The target was a rhodanese domain-containing protein from Streptomyces. Its binding site combined an exposed strand, neighbouring loops and largely nonpolar helical surfaces.

Target sequence: MPALPRPAGTVAGCVTWYAPTDLPALAEDHPEGAYDAHDPAGFEALLLGGAPAERPDAARDASPVTHAGPQAPPFLILHGTDDVLIPARQSVRLAEALRAAGHEPGLRLLDGGDHLWVGLTDADVEDCFTRTVDFARRRTGGG

The starting minibinder, 71 residues long: MKKLLIAQIEVYRKDKKTGKPIGPIYAFIPEPDENSSEEEKKYFKRDMKLLKRIVKALDVKKENYKIIKIN

Folding the sequences together gives this model.
Amino acid sequence: MPALPRPAGTVAGCVTWYAPTDLPALAEDHPEGAYDAHDPAGFEALLLGGAPAERPDAARDASPVTHAGPQAPPFLILHGTDDVLIPARQSVRLAEALRAAGHEPGLRLLDGGDHLWVGLTDADVEDCFTRTVDFARRRTGGG
Amino acid sequence: MKKLLIAQIEVYRKDKKTGKPIGPIYAFIPEPDENSSEEEKKYFKRDMKLLKRIVKALDVKKENYKIIKIN
Repeated sequence: MPALPRPAGTVAGCVTWYAPTDLPALAEDHPEGAYDAHDPAGFEALLLGGAPAERPDAARDASPVTHAGPQAPPFLILHGTDDVLIPARQSVRLAEALRAAGHEPGLRLLDGGDHLWVGLTDADVEDCFTRTVDFARRRTGGG
Repeated sequence: MKKLLIAQIEVYRKDKKTGKPIGPIYAFIPEPDENSSEEEKKYFKRDMKLLKRIVKALDVKKENYKIIKIN
């Protein structure tokens, strides 16, 4: 399954930007009636090759939260609070799963941001860039 | 037709303590189509430029940077 992060212990760190992390929970995380887990043409369905509700094992396996075990690498998780495409609770769920497995992930929720950082100030968008680069440099350069 | 771009960036510069590469950096980005507003296209372009800036800032080679399209 391509694309969603799988914490496998083969990498020194992972960064996510406004990512879905718990596909079985997407319907719960959206306002009632705002997400159709049976939609075969939704973005999550494109990822899975079919509607998430009709592929529950694949949806679970594709979800980063499923793989947030003790061997997970350090994470930096960035998400806008007003994201209507992928609710920010998705990133909160990943952080919670990582904490439950004994990690301390970086979680940064950016007030007012929708998907693609729409609604953020230029300074907030630059902050997302800077934090991503700094995280990667600390993991590769020691500091 | 809906398109999904997933930008995955792997950094072959290694963690000094573990020897493992950094990665991936994941961004979940719907690609605009003919029905997309000019505003949607603008924000898509901006975020793709941000990802390219990250690649340059981390000196990531083209073979270690990929964008996966799902149609």

The binder's second strand paired with target V15 and W17, while its helix lay across target W17, F129 and V133. All structures and outcomes here were computed by predicting and scoring the interface, and none was confirmed by experiment.

## Candidate 1

We began with I6V+L50G, which was predicted to bind more weakly than the start. Binder position 6 only grazed the target either way, but helix residue L50 had rested against target W17, V125 and F129. Glycine gave up nearly all of that packing and may also have loosened the helix.

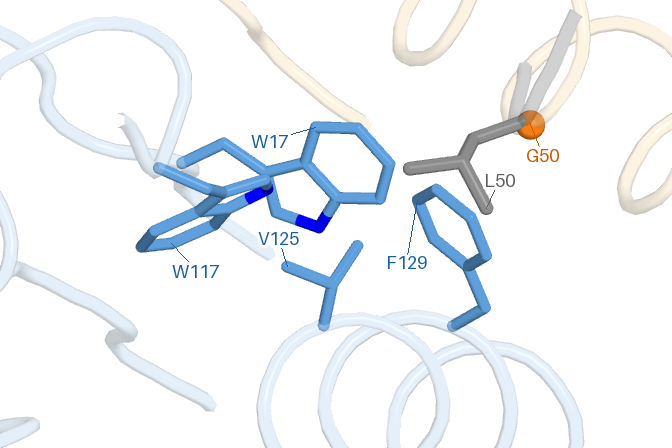
L50G is shown with the old side chain gray, the new residue orange, and target W17, W117, V125 and F129 blue. In every panel, a dashed line is a polar contact in that particular model; only those that persist from model to model count as bonds in the text.

## Candidate 2

K20Y+R46E was far inferior by the score. Binder K20 had hydrogen-bonded to the target backbone at G9, and binder R46 at L116 and W117. The variant could not be placed reliably, though glutamate would presumably make a poor partner for backbone carbonyls.

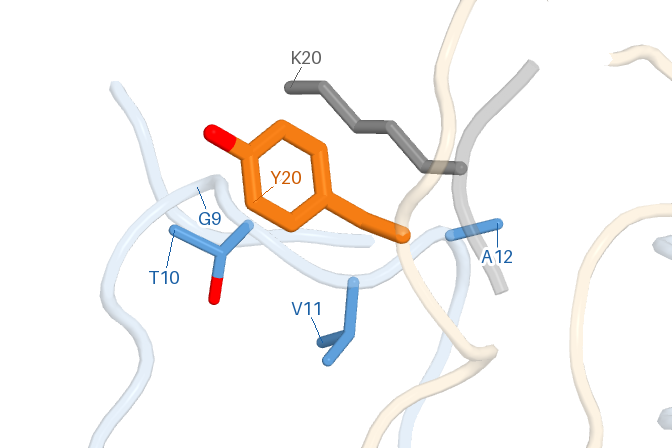
K20Y, laid onto the earlier design's pose, appears beside target G9, V11 and A12.

## Candidate 3

With I22V+I54Q, predicted binding was much weaker. Binder loop position 22 kept its neighbours and added target G13, while helix position 54 still met target W17, F129 and T132. The contacts left the drop unexplained; perhaps burying a polar amide between aromatic rings was costly.

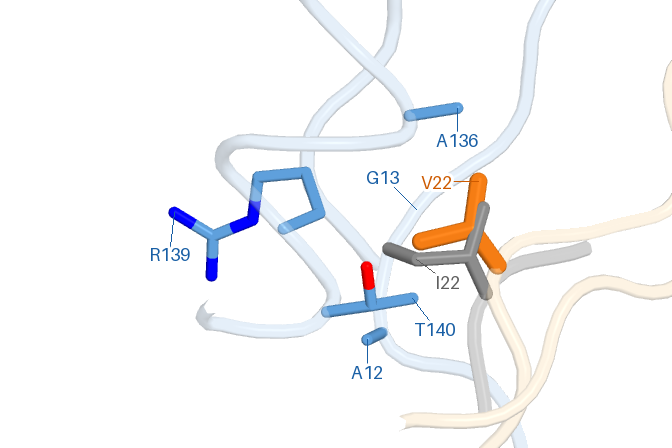
I22V is shown with target G13, A136, R139 and T140.

## Candidate 4

I29V+D47H left predicted binding about the same. The smaller valine lost target Y18 but kept L116. Histidine preserved the binder helix's hydrogen bond to target Y18 and also reached W17. The starting design remained the running best.

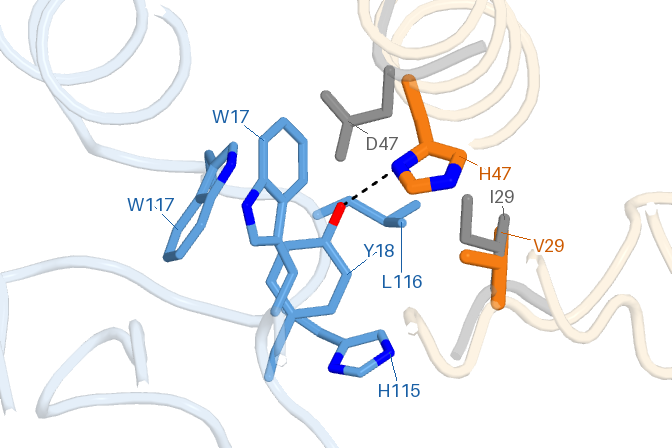
D47H and I29V appear near target W17, Y18 and L116.

## Candidate 5

Y12P+F28Y was predicted to bind more tightly and became the running best. Binder loop position 12 had no lasting contact before or after. On the second strand, tyrosine kept target P20 and I86 and traded packing against F43 for a hydrogen bond to E44. Its hydroxyl plausibly helped, although proline might also have stiffened the loop.

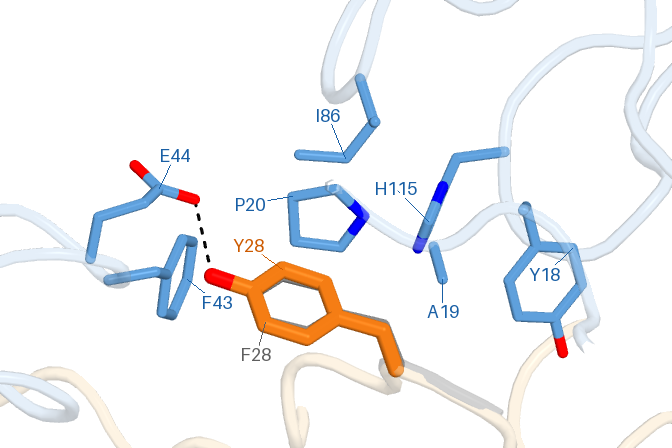
F28Y is shown among target P20, F43, E44 and I86.

## Candidate 6

I54Y+I68V was expected to hurt. In the binder's helix, tyrosine left target W17 and F129 for V133 and A136, suggesting that its ring did not fit where isoleucine had. On the third strand, valine picked up target P2.

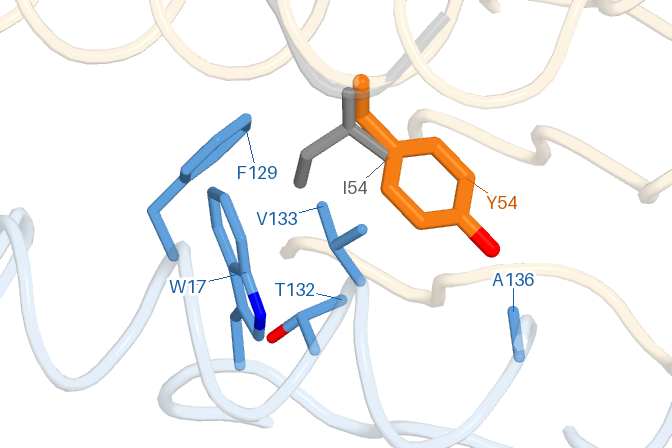
I54Y appears with target W17, F129, V133 and A136.

## Candidate 7

Predicted binding was far weaker for P24A+R53P. Alanine added a backbone hydrogen bond to target G13, but replacing binder R53 removed a salt bridge to target E126 and packing against F129. Proline, lacking a backbone amide hydrogen, probably disturbed the helix too.

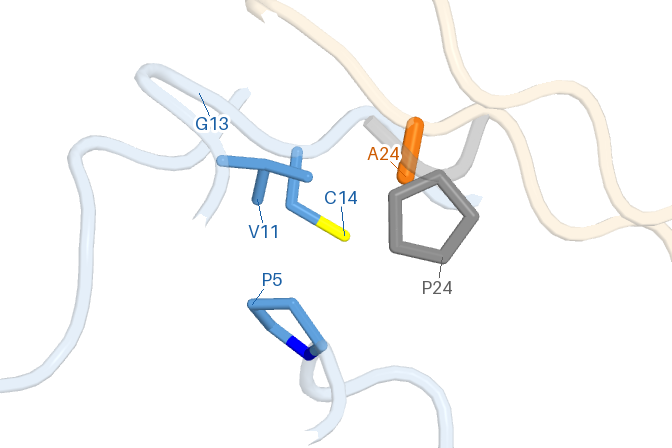
P24A is shown beside target V11, G13 and C14.

## Candidate 8

Y26F+D47N was superior by the score, and both mutations were carried forward. Phenylalanine maintained the strand pairing and added target P5 and A19, nonpolar neighbours suited to a plain ring. Asparagine kept the bond to target Y18 and gained one to the backbone of L116, likely because its amide can donate hydrogen bonds where aspartate cannot. Either mutation could have supplied the gain.

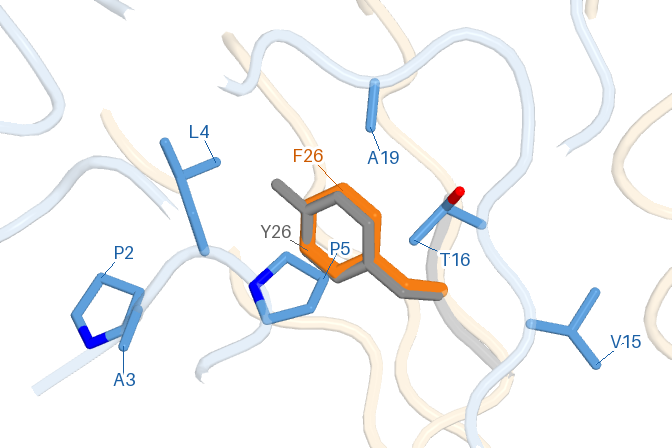
Y26F appears among target L4, P5, T16 and A19.

## Candidate 9

L4F+R46F was expected to hurt badly. Binder position 4 touched target F43 either way. At helix position 46, phenylalanine met target V125 but could not replace arginine's hydrogen bonds to the backbone of L116 and W117, which looked like the main cost.

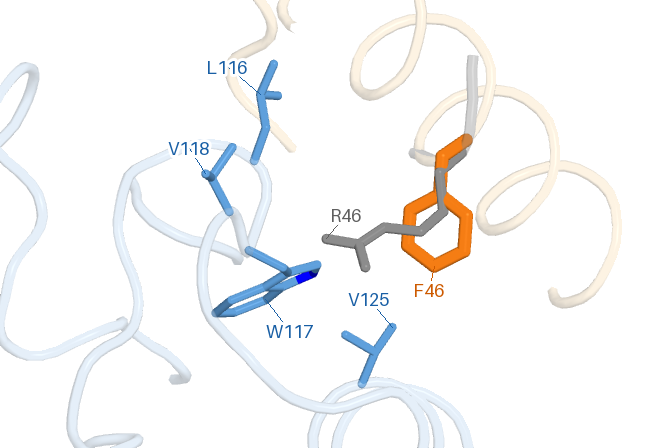
R46F is shown with target L116, W117 and V125.

## Candidate 10

For K2P+G23L, predicted binding was stronger, making this the running best. Binder position 2 stayed against target F43. At the start of the second strand, glycine had offered only a backbone bond to target G13. Leucine lost that bond but nestled among target A12, G13, F135, A136, R139 and T140. Filling this space between loop and helix probably helped, though leucine was not tested alone.

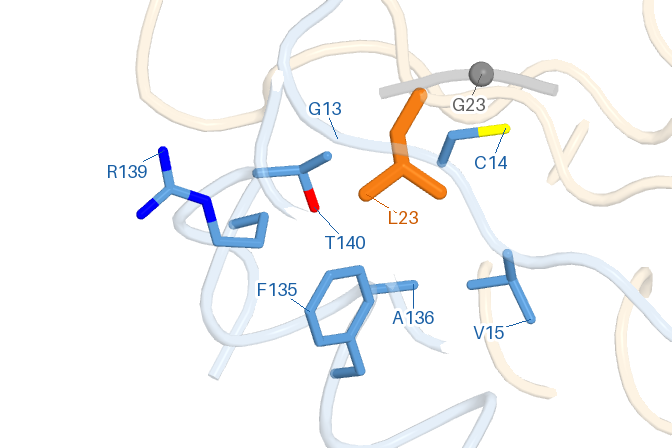
G23L appears beside target G13, F135, A136, R139 and T140.

## Candidate 11

L23R+L50F was predicted to bind much more weakly. Arginine made backbone bonds to target G13 and V15 but abandoned the target helix that leucine had touched, perhaps because its charge resisted burial. In the binder's own helix, phenylalanine lost target F129.

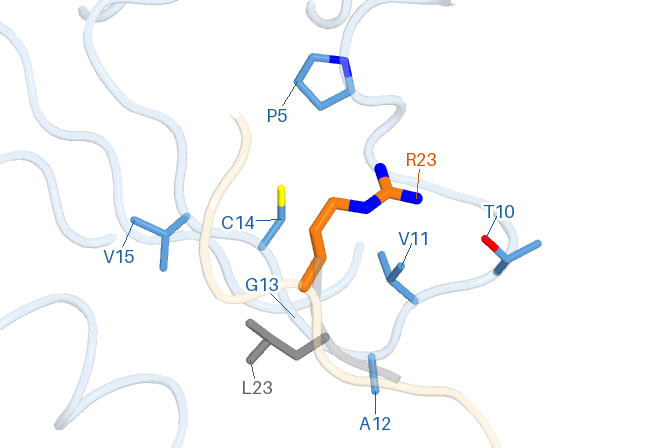
L23R is shown near target V11, G13 and V15.

## Candidate 12

P12Y+Y28F, which restored two starting residues, was far inferior by the score. Binder position 12 lost only a glancing contact with target T140, while position 28 lost its hydrogen bond to target E44. This supported the earlier pair without separating their contributions.

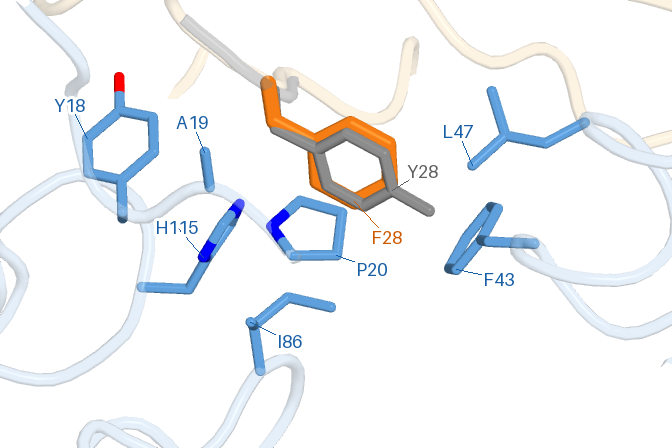
Y28F appears with target P20, L47, I86 and H115.

## Candidate 13

With P21L+Y28F, predicted binding was much weaker. The loop leucine exchanged target V11 for T10, and phenylalanine lost target E44 and I86. Binder P12 was still present, which strengthened the case for the tyrosine hydroxyl, although P21L could have shared the blame.

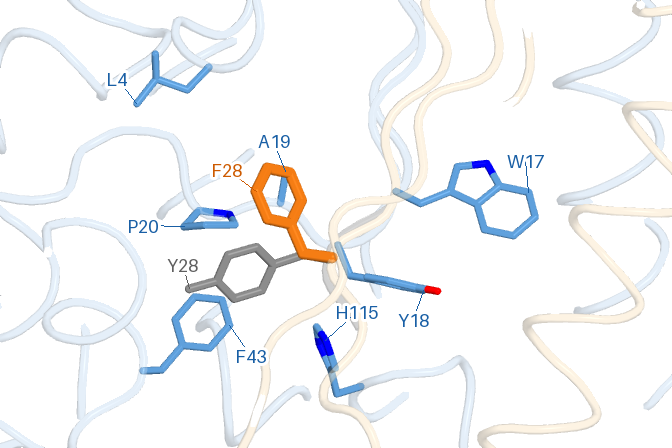
Y28F is shown beside target A19, P20 and H115.

## Candidate 14

I22V+L23H was expected to hurt greatly. Histidine touched only target V11, vacating leucine's niche. Valine reached target R139 and T140 but lost isoleucine's backbone bond to target A12. The binder's loop seemed to have shifted without replacing the buried surface.

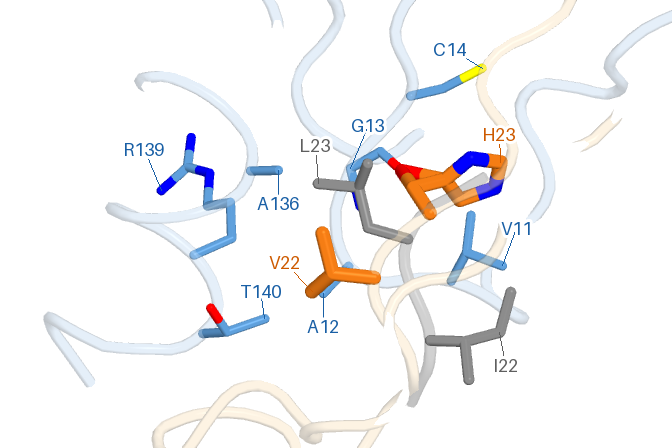
L23H and I22V appear with target V11, A12, R139 and T140.

## Candidate 15

L23T+I29W was predicted to bind far more weakly. Of leucine's partners, threonine retained only target G13 and F135, and was probably too short and polar for the space. Farther along the strand, tryptophan added bulk but no partner beyond target L116.

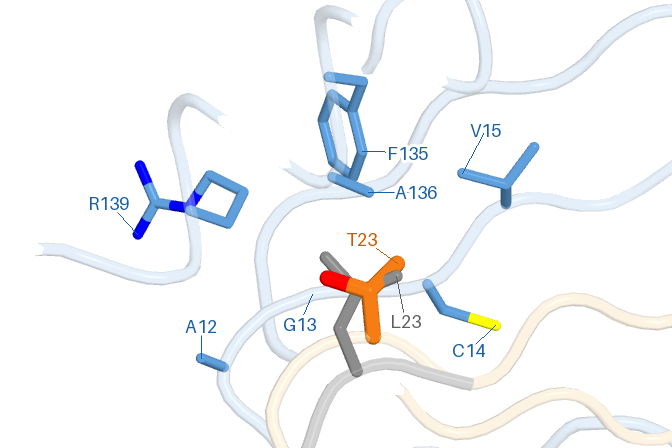
L23T is shown among target G13, F135, A136 and R139.

## Candidate 16

I6V+K14R was inferior by the score. Binder position 6 remained at the fringe of the interface. In the loop, arginine kept lysine's backbone bond to target T140 but leaned on T140 instead of G142. These small shifts offered no clear explanation.

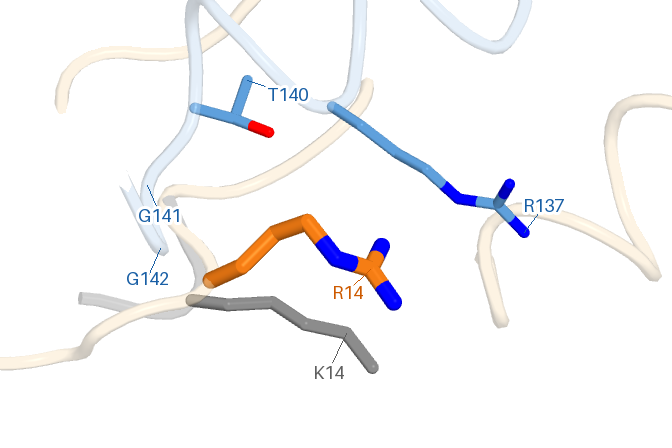
K14R appears near target T140, G141 and G142.

## What the predictions favored

The best design overall was candidate 10, carrying K2P+Y12P+G23L+Y26F+F28Y+D47N. Its interface was confidently modelled, and its predicted binding was far stronger than the start's.

Final sequence: MPKLLIAQIEVPRKDKKTGKPILPIFAYIPEPDENSSEEEKKYFKRNMKLLKRIVKALDVKKENYKIIKIN

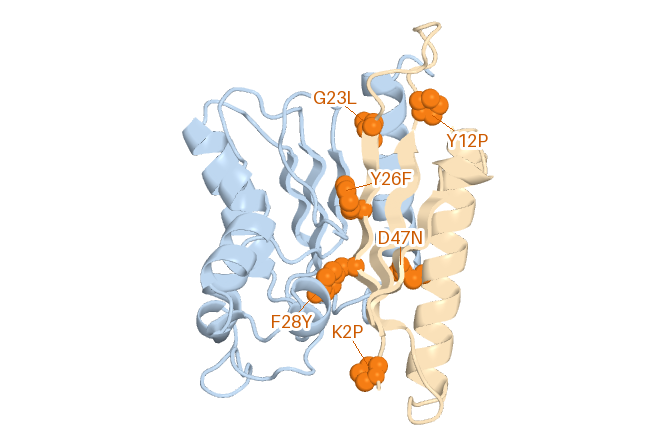
The final complex shows the target pale blue, the binder pale orange, and side chains that differ from the start as orange spheres.

Because mutations came in pairs, the preferences of single positions remained inferences. The predictions favored a binder strand paired with target V15 and W17. Along it, they favored leucine at 23 against target F135 and A136, phenylalanine at 26 against target L4 and P5, and tyrosine at 28 to reach target E44.

On the binder's helix, they favored hydrogen-bond donors, R46 and N47, facing the target backbone around L116. Aliphatic binder residues L50 and I54 covered target W17 and F129, and binder R53 paired with target E126.

The changes to avoid, by these predictions, were polar or charged side chains at binder position 23, loss of the hydroxyl at 28 or the arginine at 46, aromatic rings at 50 or 54, glutamine at 54, and glycine or proline on the helix's binding face.